Editing a Helical Minibinder Against Bacteriophage N4 Adsorption Protein B

The binder covered a largely helical, hydrophobic surface on bacteriophage N4 adsorption protein B from Pirellulaceae. This surface joined helices near the beginning of the target sequence to a loop and helix near its end, with charged residues along the margins.

Target sequence: MHFGLYLLRKESISGPQFIQAVSRQLETRPQIGSLAIETRRLSMRDVFRILSLQSVTNESFGQLAIQLGVLAESDIRELLTLQTEQTTPLAQVLVDIGAIEPYQLQTELQLFRSAMSEGHLASPGAAYLDVDAIEAAFATFEATA

Starting binder, 93 residues in three helices: MEEKLLEYYSFIRVVIEELKKGYEKKYFLRYLRKNKKEIEEAYKFFKKSKKEIIKELKKEEDPKKIEELAELFLNVMQYTAVAKRFLKIIEKN

Predicted starting complex, target first:
């Protein structure tokens, strides 16, 4: 579940605040597949293999990368760290626009993480896009001749 | 609006699956150009839908409907970005 939707459900932020924050954040987020290629953790061949398998399974890009043995779990954690470092977190955007106070945000993040680990949040709907896999595909396309 | 969104979602997902196949660049570009008009129609529809969702979200007071509209906004925003990216690929090549 998306953290912004969680906050909306709890009425901790408004609809207009949600729109503003999500739109601003999306402009800054790098993709995991692009980072993997840029950091030389995956080749274009590896990305094609992952995307091919993903077309016949419902597994995420990262899960398939681990299953194929082309990335370790530590690689995924490092790539997620890089993605986070290069993306303005939704939490920071919410504070920046004045939608939530920093101390309240810390409390909501704790509650959100607990709810996620307990399985109390809904699964992705039918319109779901695996953005990491899609951006990896774009990066591979752009890199080829 | 919802029925049309699902049709355009399905179409854009097909284009995404073709991208994932890793064809040589010239073959995928040919595929994109062949489907350019439909991609443009989807993109315009997503942009229009996004504006309508923003309007509804600003005036909606029911928390359940606000959440539904917000999730719809997230989905439409993502599809808009993907459709735009395909059109930019056509334009640059």
């Amino acid at each position: 579940m998306h953290f912004g939707l969680y906050l909306l459900r709890k009425e901790s932020i408004s609809g207009p605040q949600f729109i503003q924050a999500v739109s601003r954040q999306l402009e800054t987020r790098p993709q995991i597949g692009s980072l993997a290629i840029e950091t030389r953790r995956l080749s274009m061949r590896d990305v094609f293999r992952i995307l091919s398998l993903q077309s016949v399974t419902n597994e995420s890009f990262g899960q398939l990368a681990i299953q194929l043995g082309v990335l370790a779990e530590s690689d995924i954690r490092e790539l997620l760290t890089l993605q986070t470092e290069q993306t303005t977190p939704l939490a920071q955007v919410l504070v920046d626009i004045g939608a939530i106070e920093p101390y309240q945000l810390q409390t909501e993040l704790q509650l959100f993480r607990s709810a996620m680990s307990e399985g109390h949040l809904a699964s992705p709907g039918a319109a779901y896009l695996d953005v990491d896999a899609i951006e990896a595909a774009f990066a591979t396309f752009e890199a080829t001749a | 609006m919802e029925e049309k969104l699902l049709e355009y979602y399905s179409f854009i997902r097909v284009v995404i699956e073709e991208l994932k196949k890793g064809y040589e660049k010239k073959y995928f570009l040919r595929y994109l150009r062949k489907n350019k008009k439909e991609i443009e129609e989807a993109y315009k529809f997503f942009k229009k839908s996004k504006k309508e969702i923003i309007k509804e979200l600003k005036k909606e007071e029911d928390p359940k409907k606000i959440e539904e509209l917000a999730e719809l906004f997230l989905n439409v925003m993502q599809y808009t970005a993907v459709a735009k990216r395909f059109l930019k690929i056509i334009e640059k090549n």

All structures and binding outcomes described here were computed, not measured. Each trial made edits to the best binder so far, called the template.

Trial 1. After R13Y+Q78V, the binder was predicted to hold the target more loosely than the template did. No reliable pose emerged. In the template, Arg13 of helix 1 hydrogen-bonded to the backbone of target Ala126, while Gln78 of helix 3 grazed target Leu129 and Val131. Both edits removed flexible polar side chains, which may have suited this loop region better.

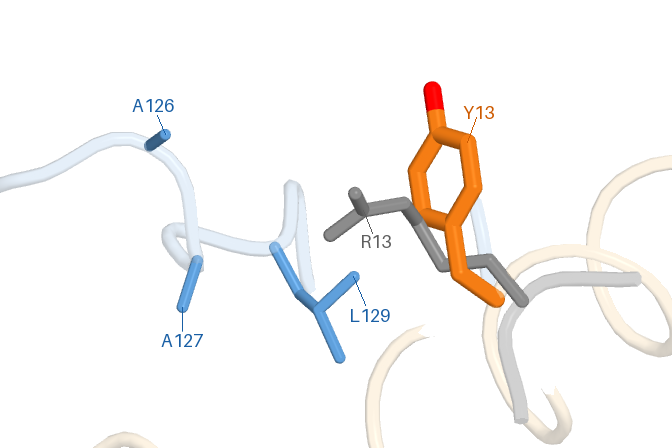
R13Y near target Ala126, Ala127 and Leu129, with the old side chain gray, the new one orange and target residues blue. These views use one predicted model apiece and draw its polar contacts as dashes; a bond that most other predictions lack is treated as absent in the text.

Trial 2. Predicted binding under A70Y+R85W was severely impaired, and the placement became uncertain. On binder helix 3, Ala70 had rested against target Phe18, where tyrosine may have lacked room. Arg85 had packed on target Phe138 and formed a salt bridge with Glu135, which uncharged tryptophan could not reproduce.

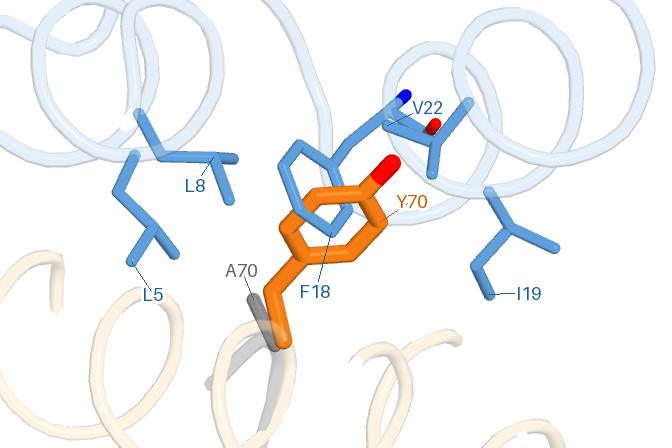
A70Y overlaid on the template pose near target Leu5, Phe18 and Val22.

Trial 3. Y9R+F86A was equivalent to the template in predicted binding. Binder positions 9 and 86 had packed on target Ala127 and Phe138, respectively, and now only brushed them. Binder Arg13 also lost its backbone hydrogen bond, but new packing on target Leu8, Pro16 and Leu129 may have compensated. Neither aromatic ring seemed essential, although the template was kept.

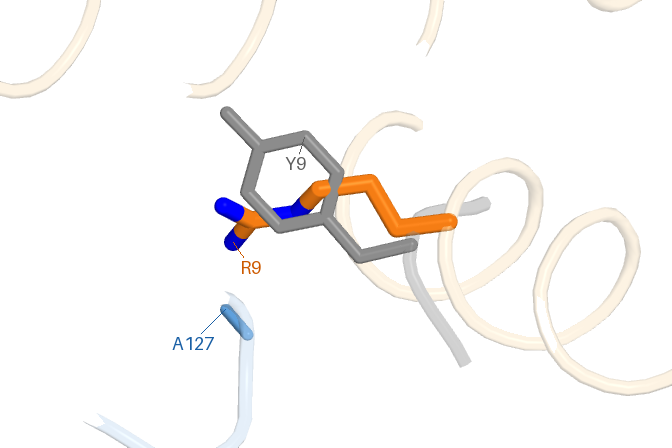
Y9R beside target Ala127.

Trial 4. L19Y+R85M was expected to weaken binding. Leu19, on binder helix 1, had lain against target Ala137, Phe138 and Phe141. Tyrosine brought a polar hydroxyl to that nonpolar patch, while methionine removed the charge that had paired with target Glu135. Either could have contributed, and no dependable pose was available to distinguish them.

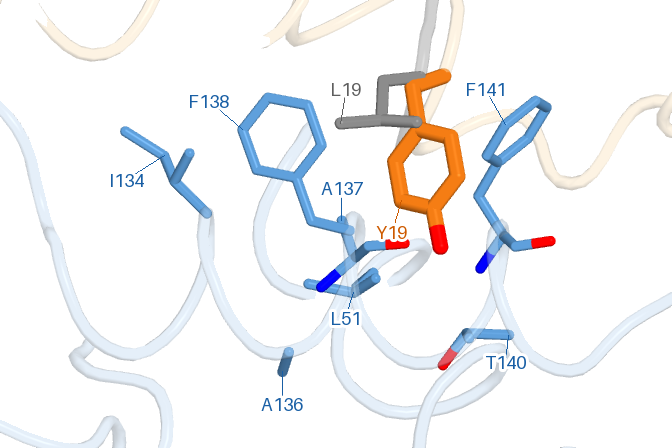
L19Y overlaid on the template pose near target Ala137, Phe138 and Phe141.

Trial 5. The I16Y+L19M variant looked like neither a better nor a worse binder in the prediction. Binder Tyr16 kept isoleucine's packing on target Ile134 and added a hydrogen bond to the Ala133 backbone. Binder Met19 retained target Ala137 and Phe138 but lost Phe141. Gain and loss may have cancelled, and the template stood.

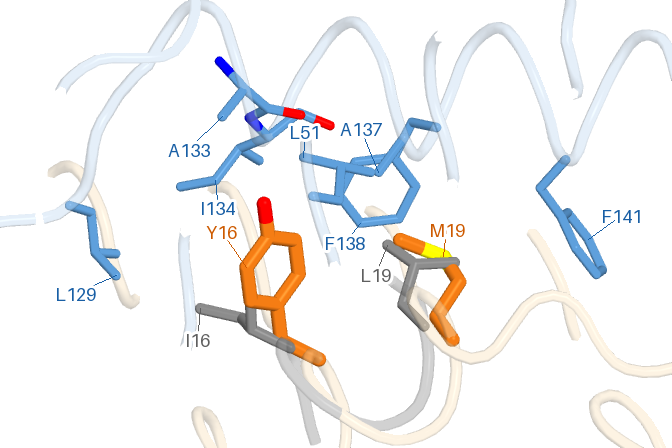
I16Y+L19M near target Ala133, Ile134, Ala137, Phe138 and Phe141.

Trial 6. For E67D+V82I, predicted affinity was lower than the template's, with no well-defined pose. On binder helix 3, Glu67 had formed a salt bridge with target Arg9, and Val82 had packed on target Phe138. Aspartate preserved the charge but shortened its reach, while isoleucine added bulk. Even conservative edits could apparently disturb the fit.

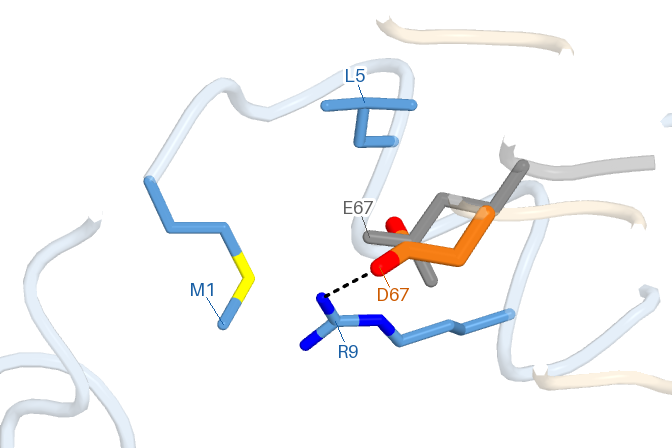
E67D near target Leu5 and Arg9.

Trial 7. After K20L+M77R, the binder was predicted to hold the target more tightly, and this variant became the template. Binder Lys20 had contacted target Leu51 and Gln54, whereas Leu20 only grazed Ala137. On helix 3, binder Arg77 exchanged methionine's packing on target Val22 and Leu26 for a hydrogen bond to Gln25, a suitable partner for a long polar side chain. The pose shifted, bringing binder Ile16, Ile54 and Leu57 against target Leu129, Val22 and Phe18, respectively, while some other packing was lost. The benefit may have come from this resettling.

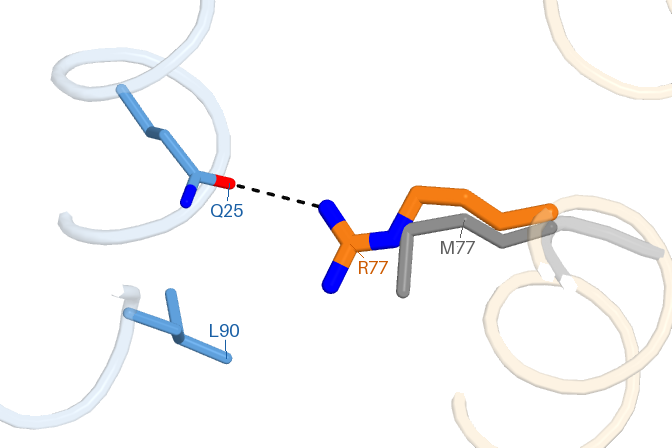
M77R near target Gln25 and Leu90, with the old binder overlaid on the new pose.

Trial 8. Modelled binding under L74Q+Q78F was greatly impaired, leaving no trustworthy pose. Binder Leu74 had packed on target His2 and Phe18, and Gln78, one turn along helix 3, on His2, Leu129 and Val131. The edits put a polar group in a hydrophobic contact and a bulky ring next door, plausibly mismatching both sites.

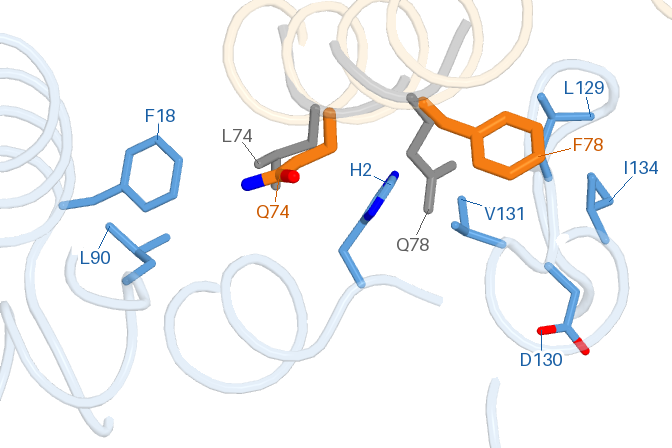
L74Q+Q78F overlaid on the template pose near target His2, Phe18, Leu129 and Val131.

Trial 9. E67Q+Q78N was weaker than the template in predicted binding. Binder Gln67 hydrogen-bonded to the backbone of target Leu5 and Arg9, but the salt bridges from binder positions 67 and 71 to Arg9 both disappeared. The shorter Asn78 retained target Val131 while losing His2 and Leu129. The new hydrogen bonds apparently did not make up for the lost charge pairing and reach.

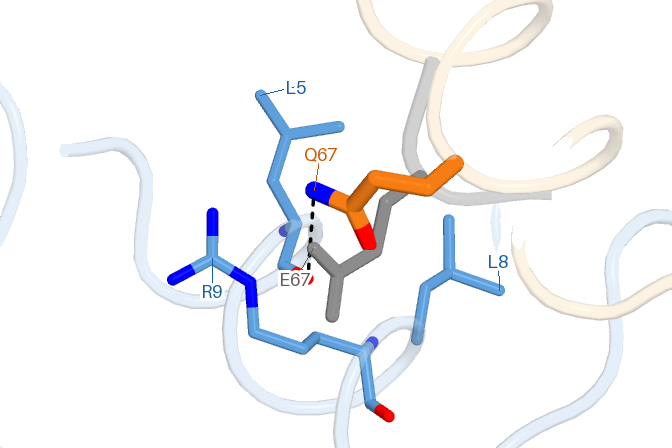
E67Q near target Leu5, Leu8 and Arg9, with the old binder overlaid on the new pose.

Trial 10. F28M+E67A was expected to weaken binding sharply, and its pose was unresolved. Phe28, on binder helix 2, had packed against target Phe141, and methionine offered no ring to replace it. Alanine removed binder Glu67's salt bridge to target Arg9 and most of the side chain that had touched Leu8. Both ends of the interface may have suffered.

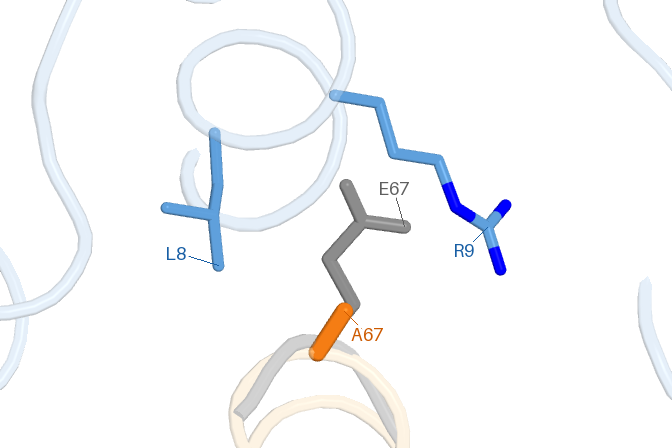
E67A overlaid on the template pose near target Leu8 and Arg9.

Trial 11. The L20K+K92R variant looked about as good as the template in the prediction and was not adopted. Restored binder Lys20 only skimmed target Ala133 and Ala137. Binder Arg92 made no lasting contact, whereas lysine had touched target Arg77 and paired with Glu142. Since reversing K20L carried no evident cost, M77R was the likelier source of the gain in trial 7, though the accompanying edit left this uncertain.

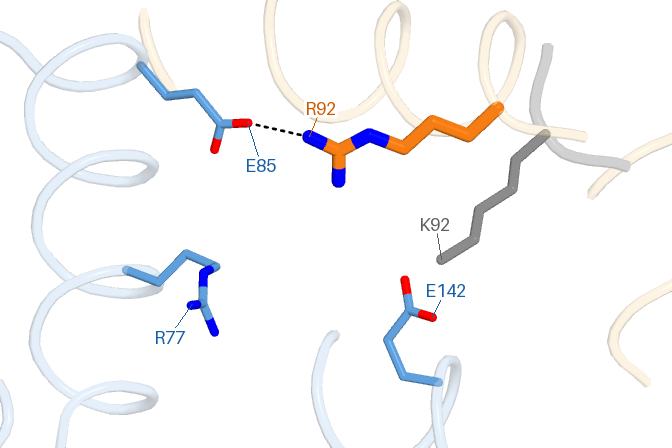
K92R near target Arg77, Glu85 and Glu142.

Trial 12. For L29V+F86K, predicted affinity was much lower, and the binder had no convincing placement. Binder Leu29 and Phe86 had packed on target Phe141 and Phe138, respectively. Because alanine at 86 had been tolerated in trial 3, losing that ring was an unlikely explanation by itself. Lysine's charge beside a nonpolar patch, or valine's shorter reach, seemed more plausible.

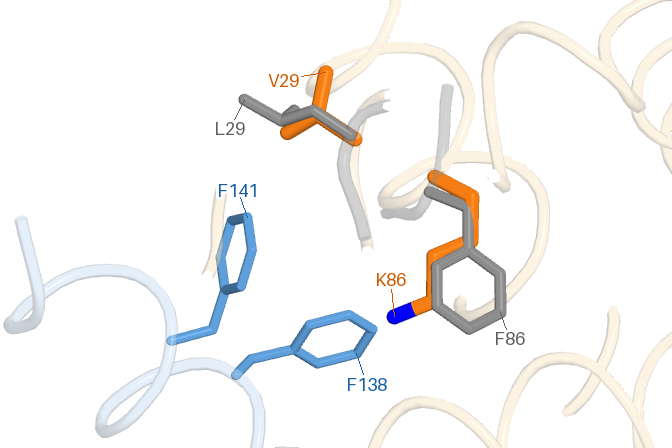
L29V+F86K overlaid on the template pose near target Phe138 and Phe141.

Trial 13. After R13V+L57W, the binder was predicted to hold the target far more loosely, with no settled pose. Binder Arg13 had hydrogen-bonded to the backbone of target Ala126 and Tyr128, which valine's side chain could not do. On helix 2, Leu57 had fitted against target Phe18 and Ile19, where tryptophan may have been too large.

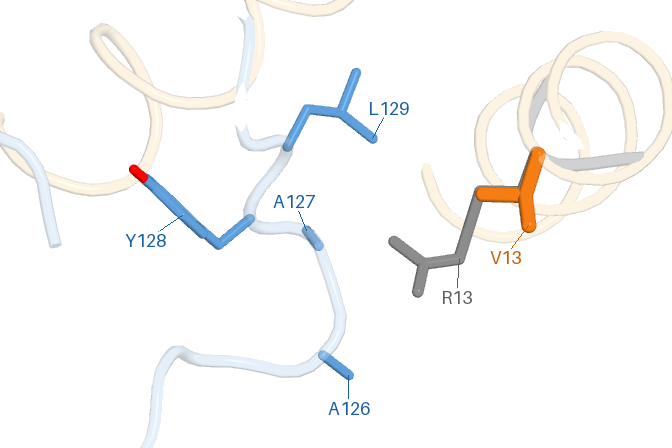
R13V overlaid on the template pose near target Ala126, Ala127 and Tyr128.

Trial 14. Predicted binding under L19F+F73M was greatly improved, and both edits entered the template. Binder Phe19 kept leucine's contacts with target Ala137, Phe138 and Phe141, presumably fitting the aromatic patch more fully without tyrosine's hydroxyl. On helix 3, flexible Met73 reached target Phe18 as well as Val22, which phenylalanine had already touched. Elsewhere, binder Lys25 gained a hydrogen bond to the target Phe141 backbone, Ile66 met target Ile19, and Ile54 moved from target Val22 to Leu26. The two edits' contributions could not be separated.

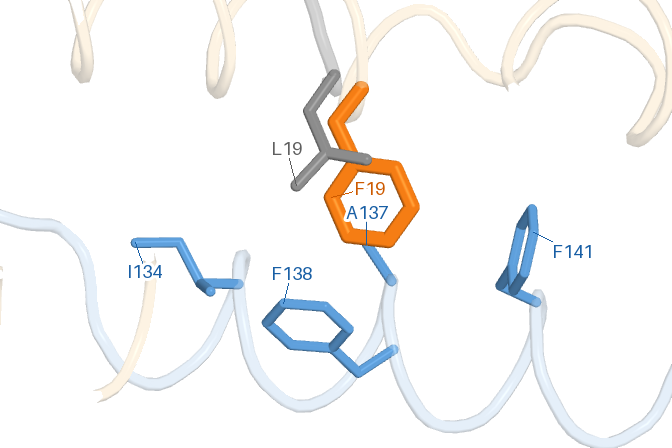
L19F near target Ile134, Ala137, Phe138 and Phe141.

Trial 15. Q78H+R85N was far weaker than the template in predicted binding and gave no credible pose. Binder Gln78 had hydrogen-bonded to target His2 and packed on Val131, a geometry that histidine's rigid ring might not match. Binder Arg85 had by now paired with both target Glu135 and Glu142, and short, neutral asparagine could replace neither salt bridge.

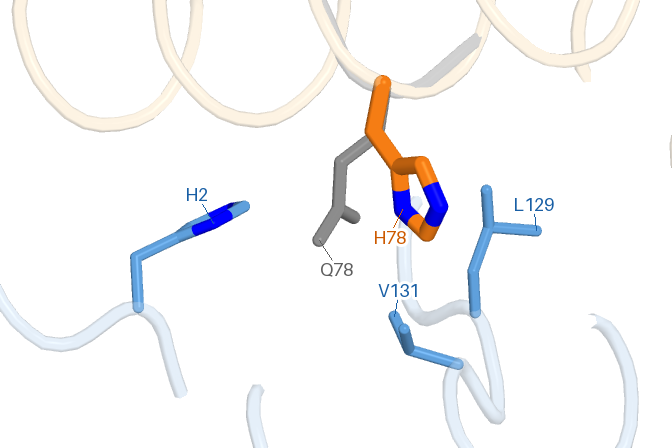
Q78H overlaid on the template pose near target His2, Leu129 and Val131.

Trial 16. R13L+K64E was expected to weaken binding severely, and its placement was unreliable. Leucine removed binder Arg13's hydrogen bond to the target Ala126 backbone. Binder Lys64 had no stable target contact, which made R13L the likelier cause, although the charge reversal could have acted indirectly. That bond had been lost without penalty in trial 3, so contacts alone did not explain the size of the drop.

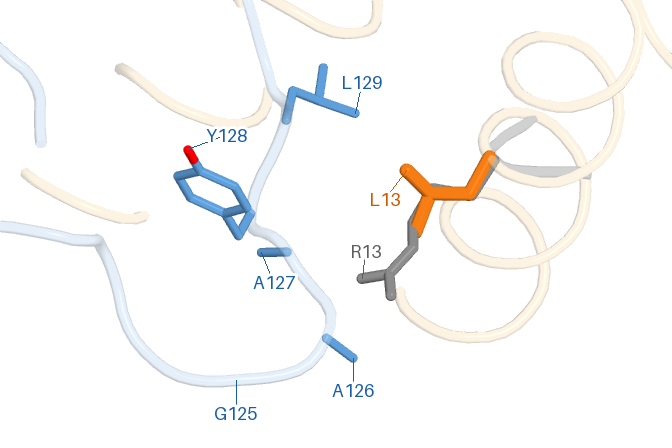
R13L overlaid on the template pose near target Ala126, Ala127 and Tyr128.

The best design was the variant from trial 14, carrying L19F+K20L+F73M+M77R. It had a confidently modelled interface and was predicted to bind far better than the starting binder.

Final sequence: MEEKLLEYYSFIRVVIEEFLKGYEKKYFLRYLRKNKKEIEEAYKFFKKSKKEIIKELKKEEDPKKIEELAELMLNVRQYTAVAKRFLKIIEKN

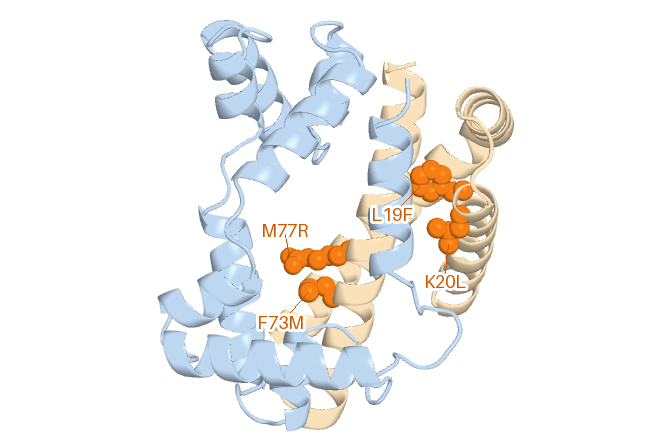
The final complex, with the target pale blue, the binder pale orange and side chains that differ from the start as orange spheres.

The predictions favored hydrophobic coverage of two target patches. Binder Phe19, Phe28, Leu29 and Ile89 covered the patch around target Phe138 and Phe141. Binder Leu57, Ala70, Met73 and Leu74 surrounded target Phe18, a site that appeared to suit small or aliphatic side chains.

Around these patches, the predictions favored long polar side chains: binder Arg13 at the target Ala126 backbone, Glu67 and Glu71 near target Arg9, Arg77 at target Gln25, Gln78 at target His2, and Arg85 between target Glu135 and Glu142. Binder positions 9, 16, 20 and 92 seemed more permissive.

Every variant that replaced binder Arg13, Glu67, Gln78 or Arg85 was predicted to bind worse. The results also argued against large rings at binder positions 57 and 70, and against polar or charged groups at 19, 74 and 86. Because all edits were made in pairs, these preferences remained inferences about the individual positions.